Antibody Fv variants against a stress-response A/B barrel protein

A proline at the start of a helix, just after a loop histidine, marked this site on the target, a stress-response A/B barrel domain-containing protein from Actinomycetes. Every structure and binding effect was computed, and none was measured.

Target sequence: MFRHVVMFTWTEAATEDQKTEVATRLRELPAVIGELRDYVVGADAGINEGNYDFAVVADFDSPEDYLVYRDHPTHRAVIAEFIAPIVASRAAVQYAF

Starting Fv: VH: QVQLQQSGPRLVRPSQTLSLTCAISGDSISKTLNIWSWIRQSPSRGLEWLGRTYYSTKWRNDYAVSVKSRITVNPDTSRNQFTLQLNSVTPEDTALYYCARSSTSISPFVLAYWGQGTLVTVSS VL: QSALTQPASVSGSPGQSITISCTGTSSDTRFFQLMSWYQQHPDKAPKVLLYDVSKRPSGVSSRFSGSKSGNTASLTISGLQAEDQADYHCSSAIKNQGLVFGGGTKLTVL

Computed backbone of the complex, before any changes:
């Protein structure tokens, strides 16, 4: 199994509707990208200061299947149309398990 | 404006291969941001999605279960077009065939641009 | 396959409101977040009317509205006009099955 974890912070100008749209668009990806084995996204719960704002956890059978997801036109469209306009910072880690 | 122009034979005999072409203008299939589909329509089954092609690390296909063993959808980047081949046709494959493109600005499941349609009759 | 079920036909008079239903299986309500509606006039290709249940593309009249409840999505046309006479198709995506269309509904304006 191969896991991709990415976190975002949003710009101060980001609206709640924009943030919700990101979550909605990402949750649609398993319906079109068969390589996604497990896919969980969510906003930070707000318990601790200093956390990132949003996280994605995506599981694949292999690094090759992750690359299909990464370069998938639907995933790229979500990034370009909904994430890129409001993202301030990004951090990611990937590992086999 | 994105336009999809279809061409191909309108009469095909049973057991032969149905082949259709969708030529693209106002967009480029080499820009790997879109998903390209074939759909057909018949009185008995309504609209039926057949398959799609898209680029992710390489050109890939998804096909409807009902036709998966007989269908091929191919991009042709040099001619800015994509094709449908459906093997071993029967009269049940008689339908109005459409090509379509997804929209990158609304929903990935929305077919925003459609060809004009090609009525293909499968008959002796 | 589990299909989206639409009534075969509906009718209404000019100025009335009508509603077209699209019902899927009760076992997977996630499909209805991805619901789209297409309008198709005779001899023409389908045209996107609504997506994501209720969102209208640019250029689509506000007379067309959408909603969902459980496994049923609904298209409502208010202020019915003669040019609304057409076929209406619902569509959704299903993992590993691509796109699925309902059987279509013929709207007659009397």

Numbering ran sequentially along each chain, without an antibody scheme.

Variant 1. Light-chain Lys55Tyr replaced a lysine that formed a salt bridge with target Glu21 and lay near target Arg25. The swap seemed to diminish predicted affinity sharply. No reliable binding mode emerged; the lost charge pair probably outweighed any relief from repulsion by the arginine.

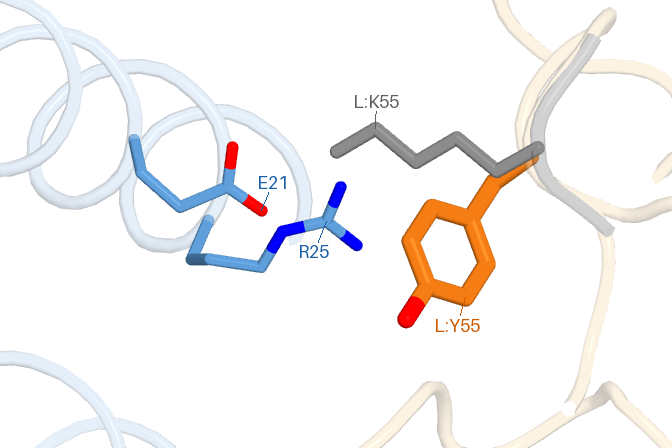
Light-chain Lys55Tyr overlaid on the earlier pose, with the old side chain gray, the new one orange, and target Glu21 and Arg25 blue. In every panel, a dashed line is a polar contact in that particular model; the discussion ignores those that don't recur across predictions.

Variant 2. Logged light-chain Lys95Trp, at a CDR-L3 lysine that rested against target Pro30 and hydrogen-bonded to the target's Leu36 backbone. Predicted affinity: much worsened. The new contacts were uncertain, but a rigid indole plausibly could not follow the flexible lysine to that backbone.

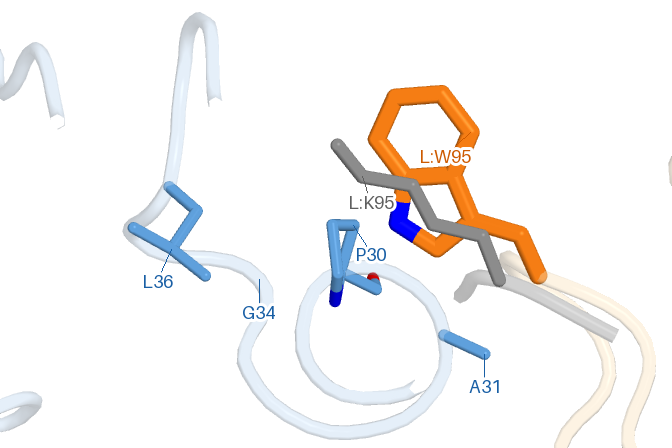
Light-chain Lys95Trp overlaid near target Pro30 and Leu36.

Variant 3. Light-chain Leu34Arg changed a CDR-L1 leucine lying against target Glu28. According to the prediction, this variant bound far worse than the starting design. It could not be placed reliably, suggesting that nonpolar packing on the glutamate mattered more than an opposite charge.

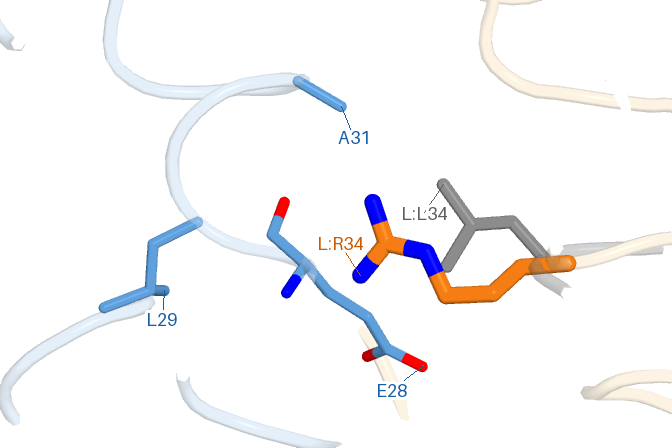
Light-chain Leu34Arg overlaid near target Glu28, Leu29 and Ala31.

Variant 4. Heavy-chain Arg52Lys + Tyr54Trp altered CDR-H2, where the arginine grazed target Val32 and the tyrosine covered target His72 and Pro73. Relative to the start, the pair was predicted to bind far worse. No dependable pose resulted. The larger ring may have crowded the proline, though neither swap was tried alone.

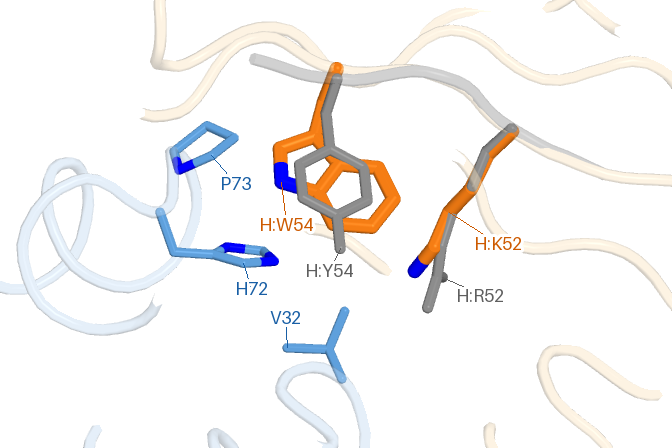
Heavy-chain Arg52Lys + Tyr54Trp overlaid near target Val32, His72 and Pro73.

Variant 5. Heavy-chain Tyr54His changed only the ring over target His72 and Pro73. Applied to this binder, it yielded a much looser predicted complex. Its geometry was unresolved; a smaller, more polar ring likely offered the proline a poorer face.

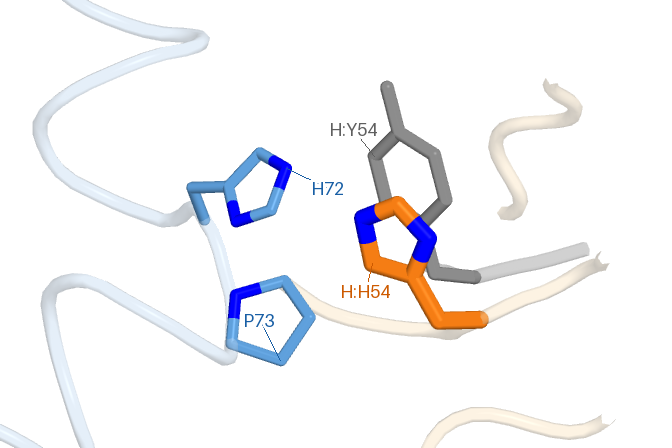
Heavy-chain Tyr54His overlaid near target His72 and Pro73.

Variant 6. Light-chain Asp52Leu removed an aspartate that paired with target Arg25 but sat near the target's like-charged Glu21 and Glu28. With this swap, the complex was expected to be less stable. The pose was uncertain, but the salt bridge was apparently worth the nearby repulsion.

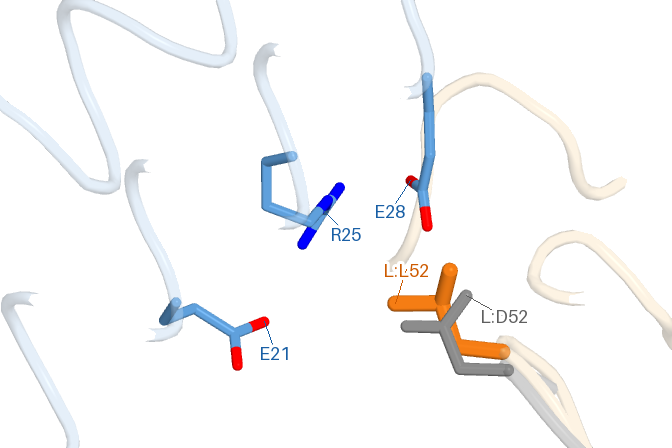
Light-chain Asp52Leu with target Glu21, Arg25 and Glu28.

Variant 7. Heavy-chain Tyr54Leu put a branched side chain where the ring had met target His72 and Pro73. It seemed to reduce predicted affinity greatly. No trustworthy arrangement appeared, so hydrophobicity alone was probably no substitute for a flat aromatic surface.

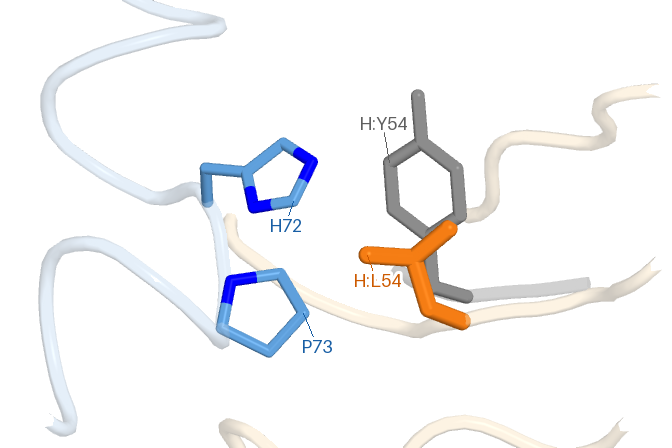
Heavy-chain Tyr54Leu overlaid near target His72 and Pro73.

Variant 8. Logged heavy-chain Leu33Gly, at a leucine that only brushed target Pro73 and Arg76. Computed affinity: far lower. The model settled on no clear pose, and such faint contacts did not explain the loss. Glycine may have loosened CDR-H1.

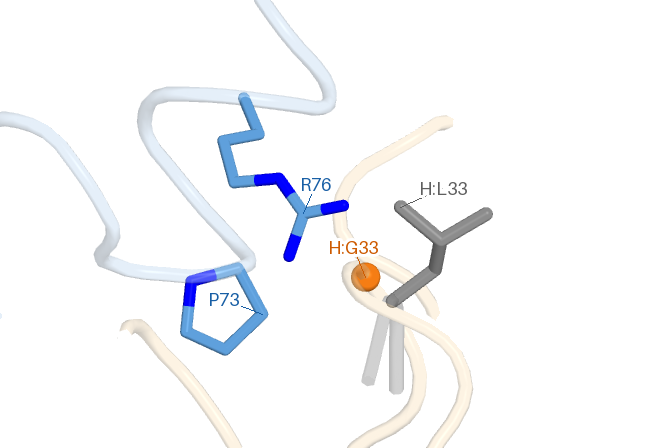
Heavy-chain Leu33Gly overlaid near target Pro73 and Arg76.

Variant 9. Heavy-chain Thr32Tyr replaced a threonine that hydrogen-bonded to target Arg76 through both backbone and side chain. The prediction had it binding worse than the start. Its placement was doubtful; tyrosine presumably held its hydroxyl too far out to keep that arrangement.

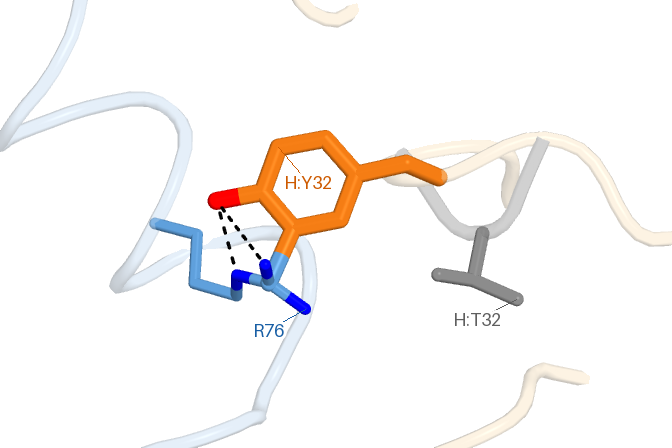
Heavy-chain Thr32Tyr with target Arg76.

Variant 10. Heavy-chain Ser56Asn enlarged a serine that touched target Val68 and hydrogen-bonded to the target backbone at Val68 and His72. Against the start, it probably bound far worse, as modelled. No firm contacts could be assigned, but the amide was likely too long for this close approach.

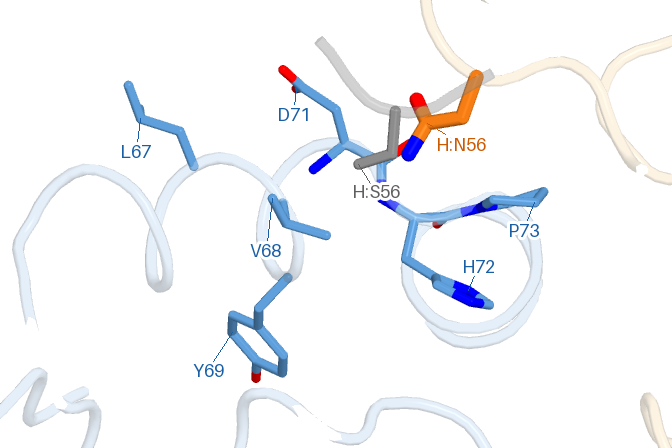
Heavy-chain Ser56Asn with target Val68, Asp71 and His72.

Variant 11. Heavy-chain Arg52Glu + Thr57Ile changed the arginine skimming target Val32 and a threonine against target Leu67 and Asp71. Together they yielded a predicted binder roughly equivalent to the start, which remained the best design so far. The glutamate made no lasting contact, while the isoleucine met target Leu67 and Val68. Both positions seemed tolerant, although opposing effects could have cancelled.

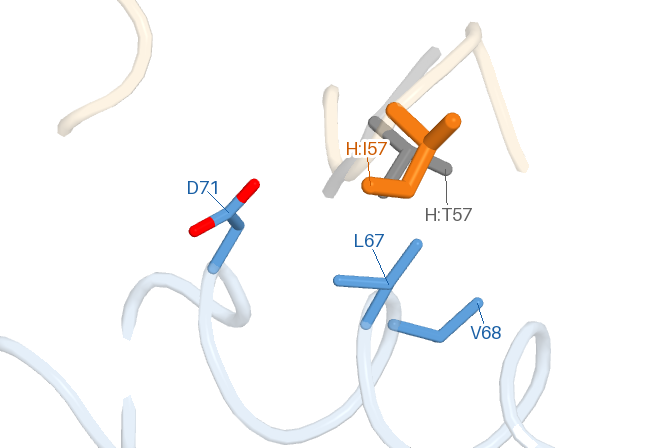
Heavy-chain Thr57Ile with target Leu67, Val68 and Asp71.

Variant 12. Heavy-chain Ser56Thr added a methyl group to the serine bonded to the target's Val68 and His72 backbone. Given this swap, the complex was expected to be far less stable. No credible pose remained despite the retained hydroxyl, which again suggested a tight space.

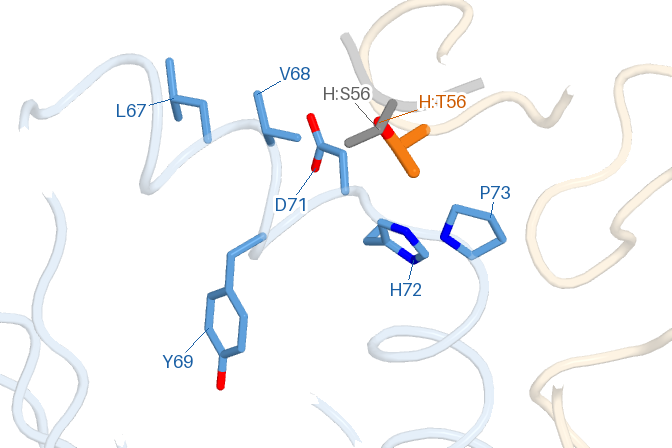
Heavy-chain Ser56Thr overlaid near target Val68, Asp71 and His72.

Variant 13. Heavy-chain Pro108Gly + light-chain Leu34Phe replaced a CDR-H3 proline against target Thr74 and the leucine against target Glu28. The pair seemed to enhance predicted affinity and was carried forward. The phenylalanine spanned target Arg27 and Glu28, while the glycine only grazed target Glu28 and Thr74. Heavy-chain Ser107 gained a hydrogen bond to target Glu28, heavy-chain Arg52 bonded to the target's Val32 backbone, and heavy-chain Leu33 settled against target Arg76. Heavy-chain Phe109 lost contact with target Ala31. A broader ring, a more flexible loop or both could have been responsible.

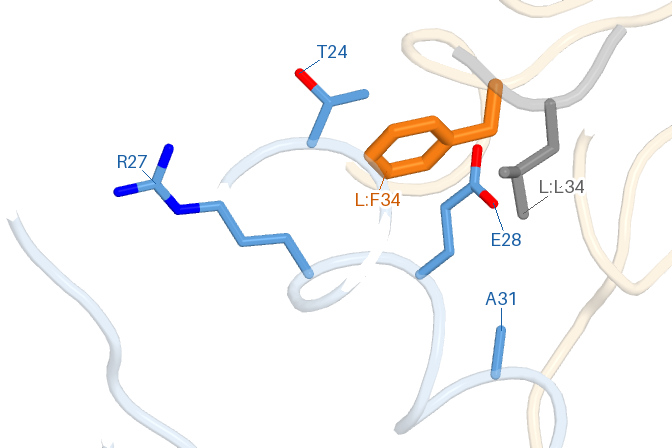
Light-chain Leu34Phe with target Thr24, Arg27, Glu28 and Ala31.

Variant 14. Logged heavy-chain Thr32Glu, at the threonine hydrogen-bonded to target Arg76. Predicted affinity: far below the best design so far. No convincing pose supported a new salt bridge. Like tyrosine, glutamate was probably too long for the local geometry.

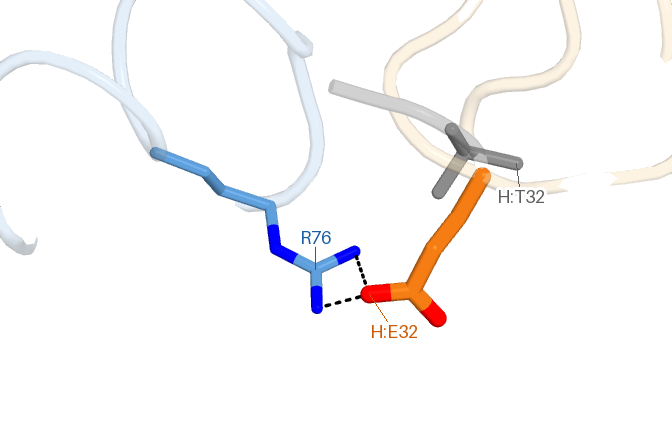
Heavy-chain Thr32Glu with target Arg76.

Variant 15. Light-chain Phe31Tyr added a hydroxyl to a CDR-L1 ring with no persistent target contact. According to the prediction, it bound better than the best design so far, and it was kept. The tyrosine and heavy-chain Phe109 both met target Ala31, and heavy-chain Leu33 reached target Ala77. Heavy-chain Arg52 lost its backbone bond, and heavy-chain Ser56 its packing against target Val68. The hydroxyl had no evident partner, so it may have helped by repositioning the ring.

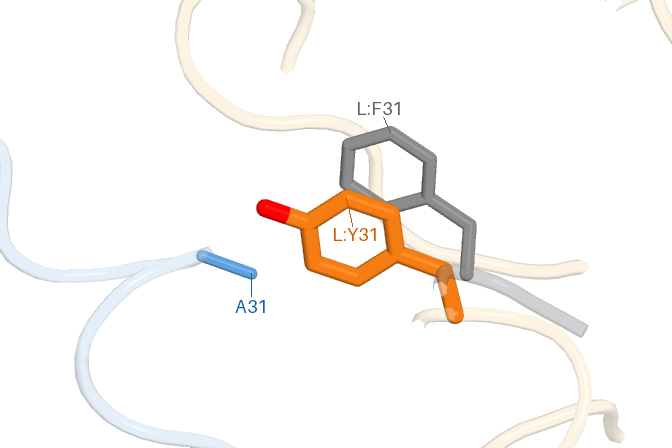
Light-chain Phe31Tyr with target Ala31.

Variant 16. Heavy-chain Phe109Leu trimmed a CDR-H3 side chain lying across target Glu28, Ala31 and Val32. Relative to the best design so far, it was predicted to bind far better and was retained. Leucine still touched target Glu28 and Val32, and heavy-chain Arg52 regained its bond to the target's Val32 backbone. The smaller side chain perhaps let the neighbouring loops seat more closely.

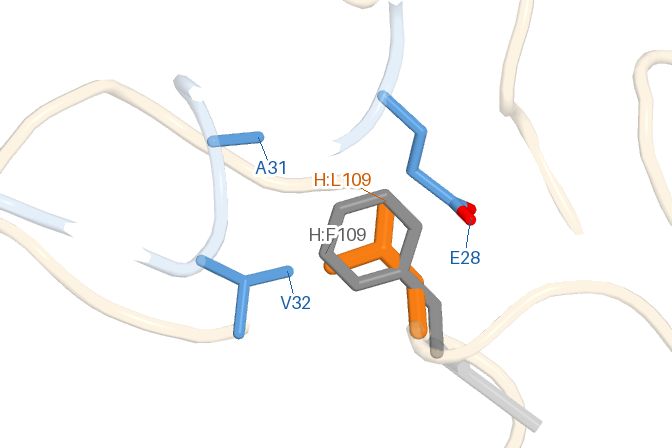
Heavy-chain Phe109Leu with target Glu28, Ala31 and Val32.

Variant 17. Heavy-chain Tyr54Leu + Thr104Ile changed the ring over target His72 and Pro73 and a threonine against target Ala77. Applied to the best design so far, they yielded a much looser predicted binder and were dropped. The leucine kept only target Pro73, while the isoleucine touched target Thr74 and Ala77. Heavy-chain Ser56 lost its backbone hydrogen bonds and heavy-chain Ile35 left target Pro73, although some new packing appeared nearby. Variant 7 pointed to the missing tyrosine as the likelier cause; the isoleucine's own effect remained unknown.

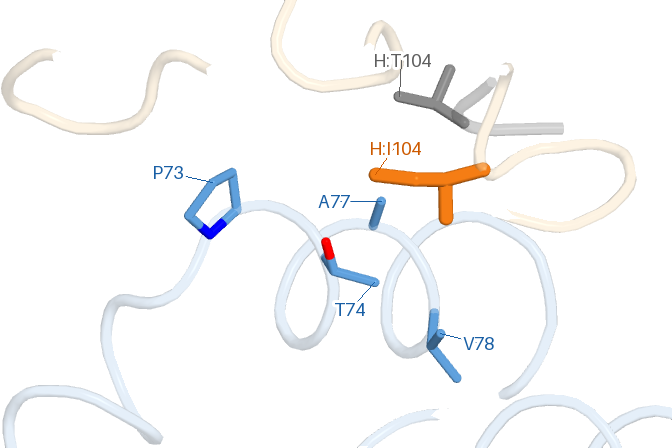
Heavy-chain Thr104Ile with target Pro73, Thr74, Ala77 and Val78.

The best design overall was variant 16, carrying heavy-chain Pro108Gly + Phe109Leu and light-chain Phe31Tyr + Leu34Phe. It was predicted to bind far better than the start, with a confidently modelled interface.

Final Fv: VH: QVQLQQSGPRLVRPSQTLSLTCAISGDSISKTLNIWSWIRQSPSRGLEWLGRTYYSTKWRNDYAVSVKSRITVNPDTSRNQFTLQLNSVTPEDTALYYCARSSTSISGLVLAYWGQGTLVTVSS VL: QSALTQPASVSGSPGQSITISCTGTSSDTRYFQFMSWYQQHPDKAPKVLLYDVSKRPSGVSSRFSGSKSGNTASLTISGLQAEDQADYHCSSAIKNQGLVFGGGTKLTVL

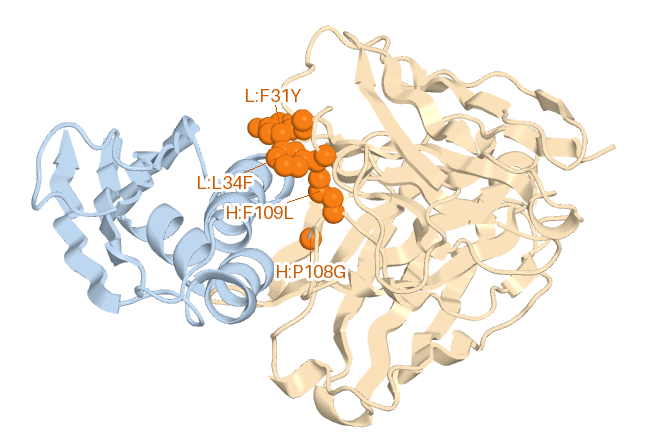
The final complex, with the target pale blue, the binder pale orange, and side chains differing from the start as orange spheres.

Around target Pro73, the predictions favored a precise fit: heavy-chain Tyr54 over the proline and its neighbouring histidine, small heavy-chain Ser56 bonded to the target backbone, and short heavy-chain Thr32 beside target Arg76. They also favored keeping light-chain Asp52 and Lys55 paired with target Arg25 and Glu21, respectively, and light-chain Lys95 reaching the target backbone at Pro30 and Leu36.

The predicted gains lay along the target helix from Thr24 to Val32. That surface suited aromatic light-chain Tyr31 and compact, nonpolar heavy-chain Leu109, along with light-chain Phe34 and heavy-chain Gly108 as a pair; in the final model, the glycine backbone hydrogen-bonded to target Glu28. The predictions argued against replacing heavy-chain Tyr54, enlarging heavy-chain Thr32 or Ser56, cutting heavy-chain Leu33 to glycine, or adding a charge merely because an opposite one sat nearby.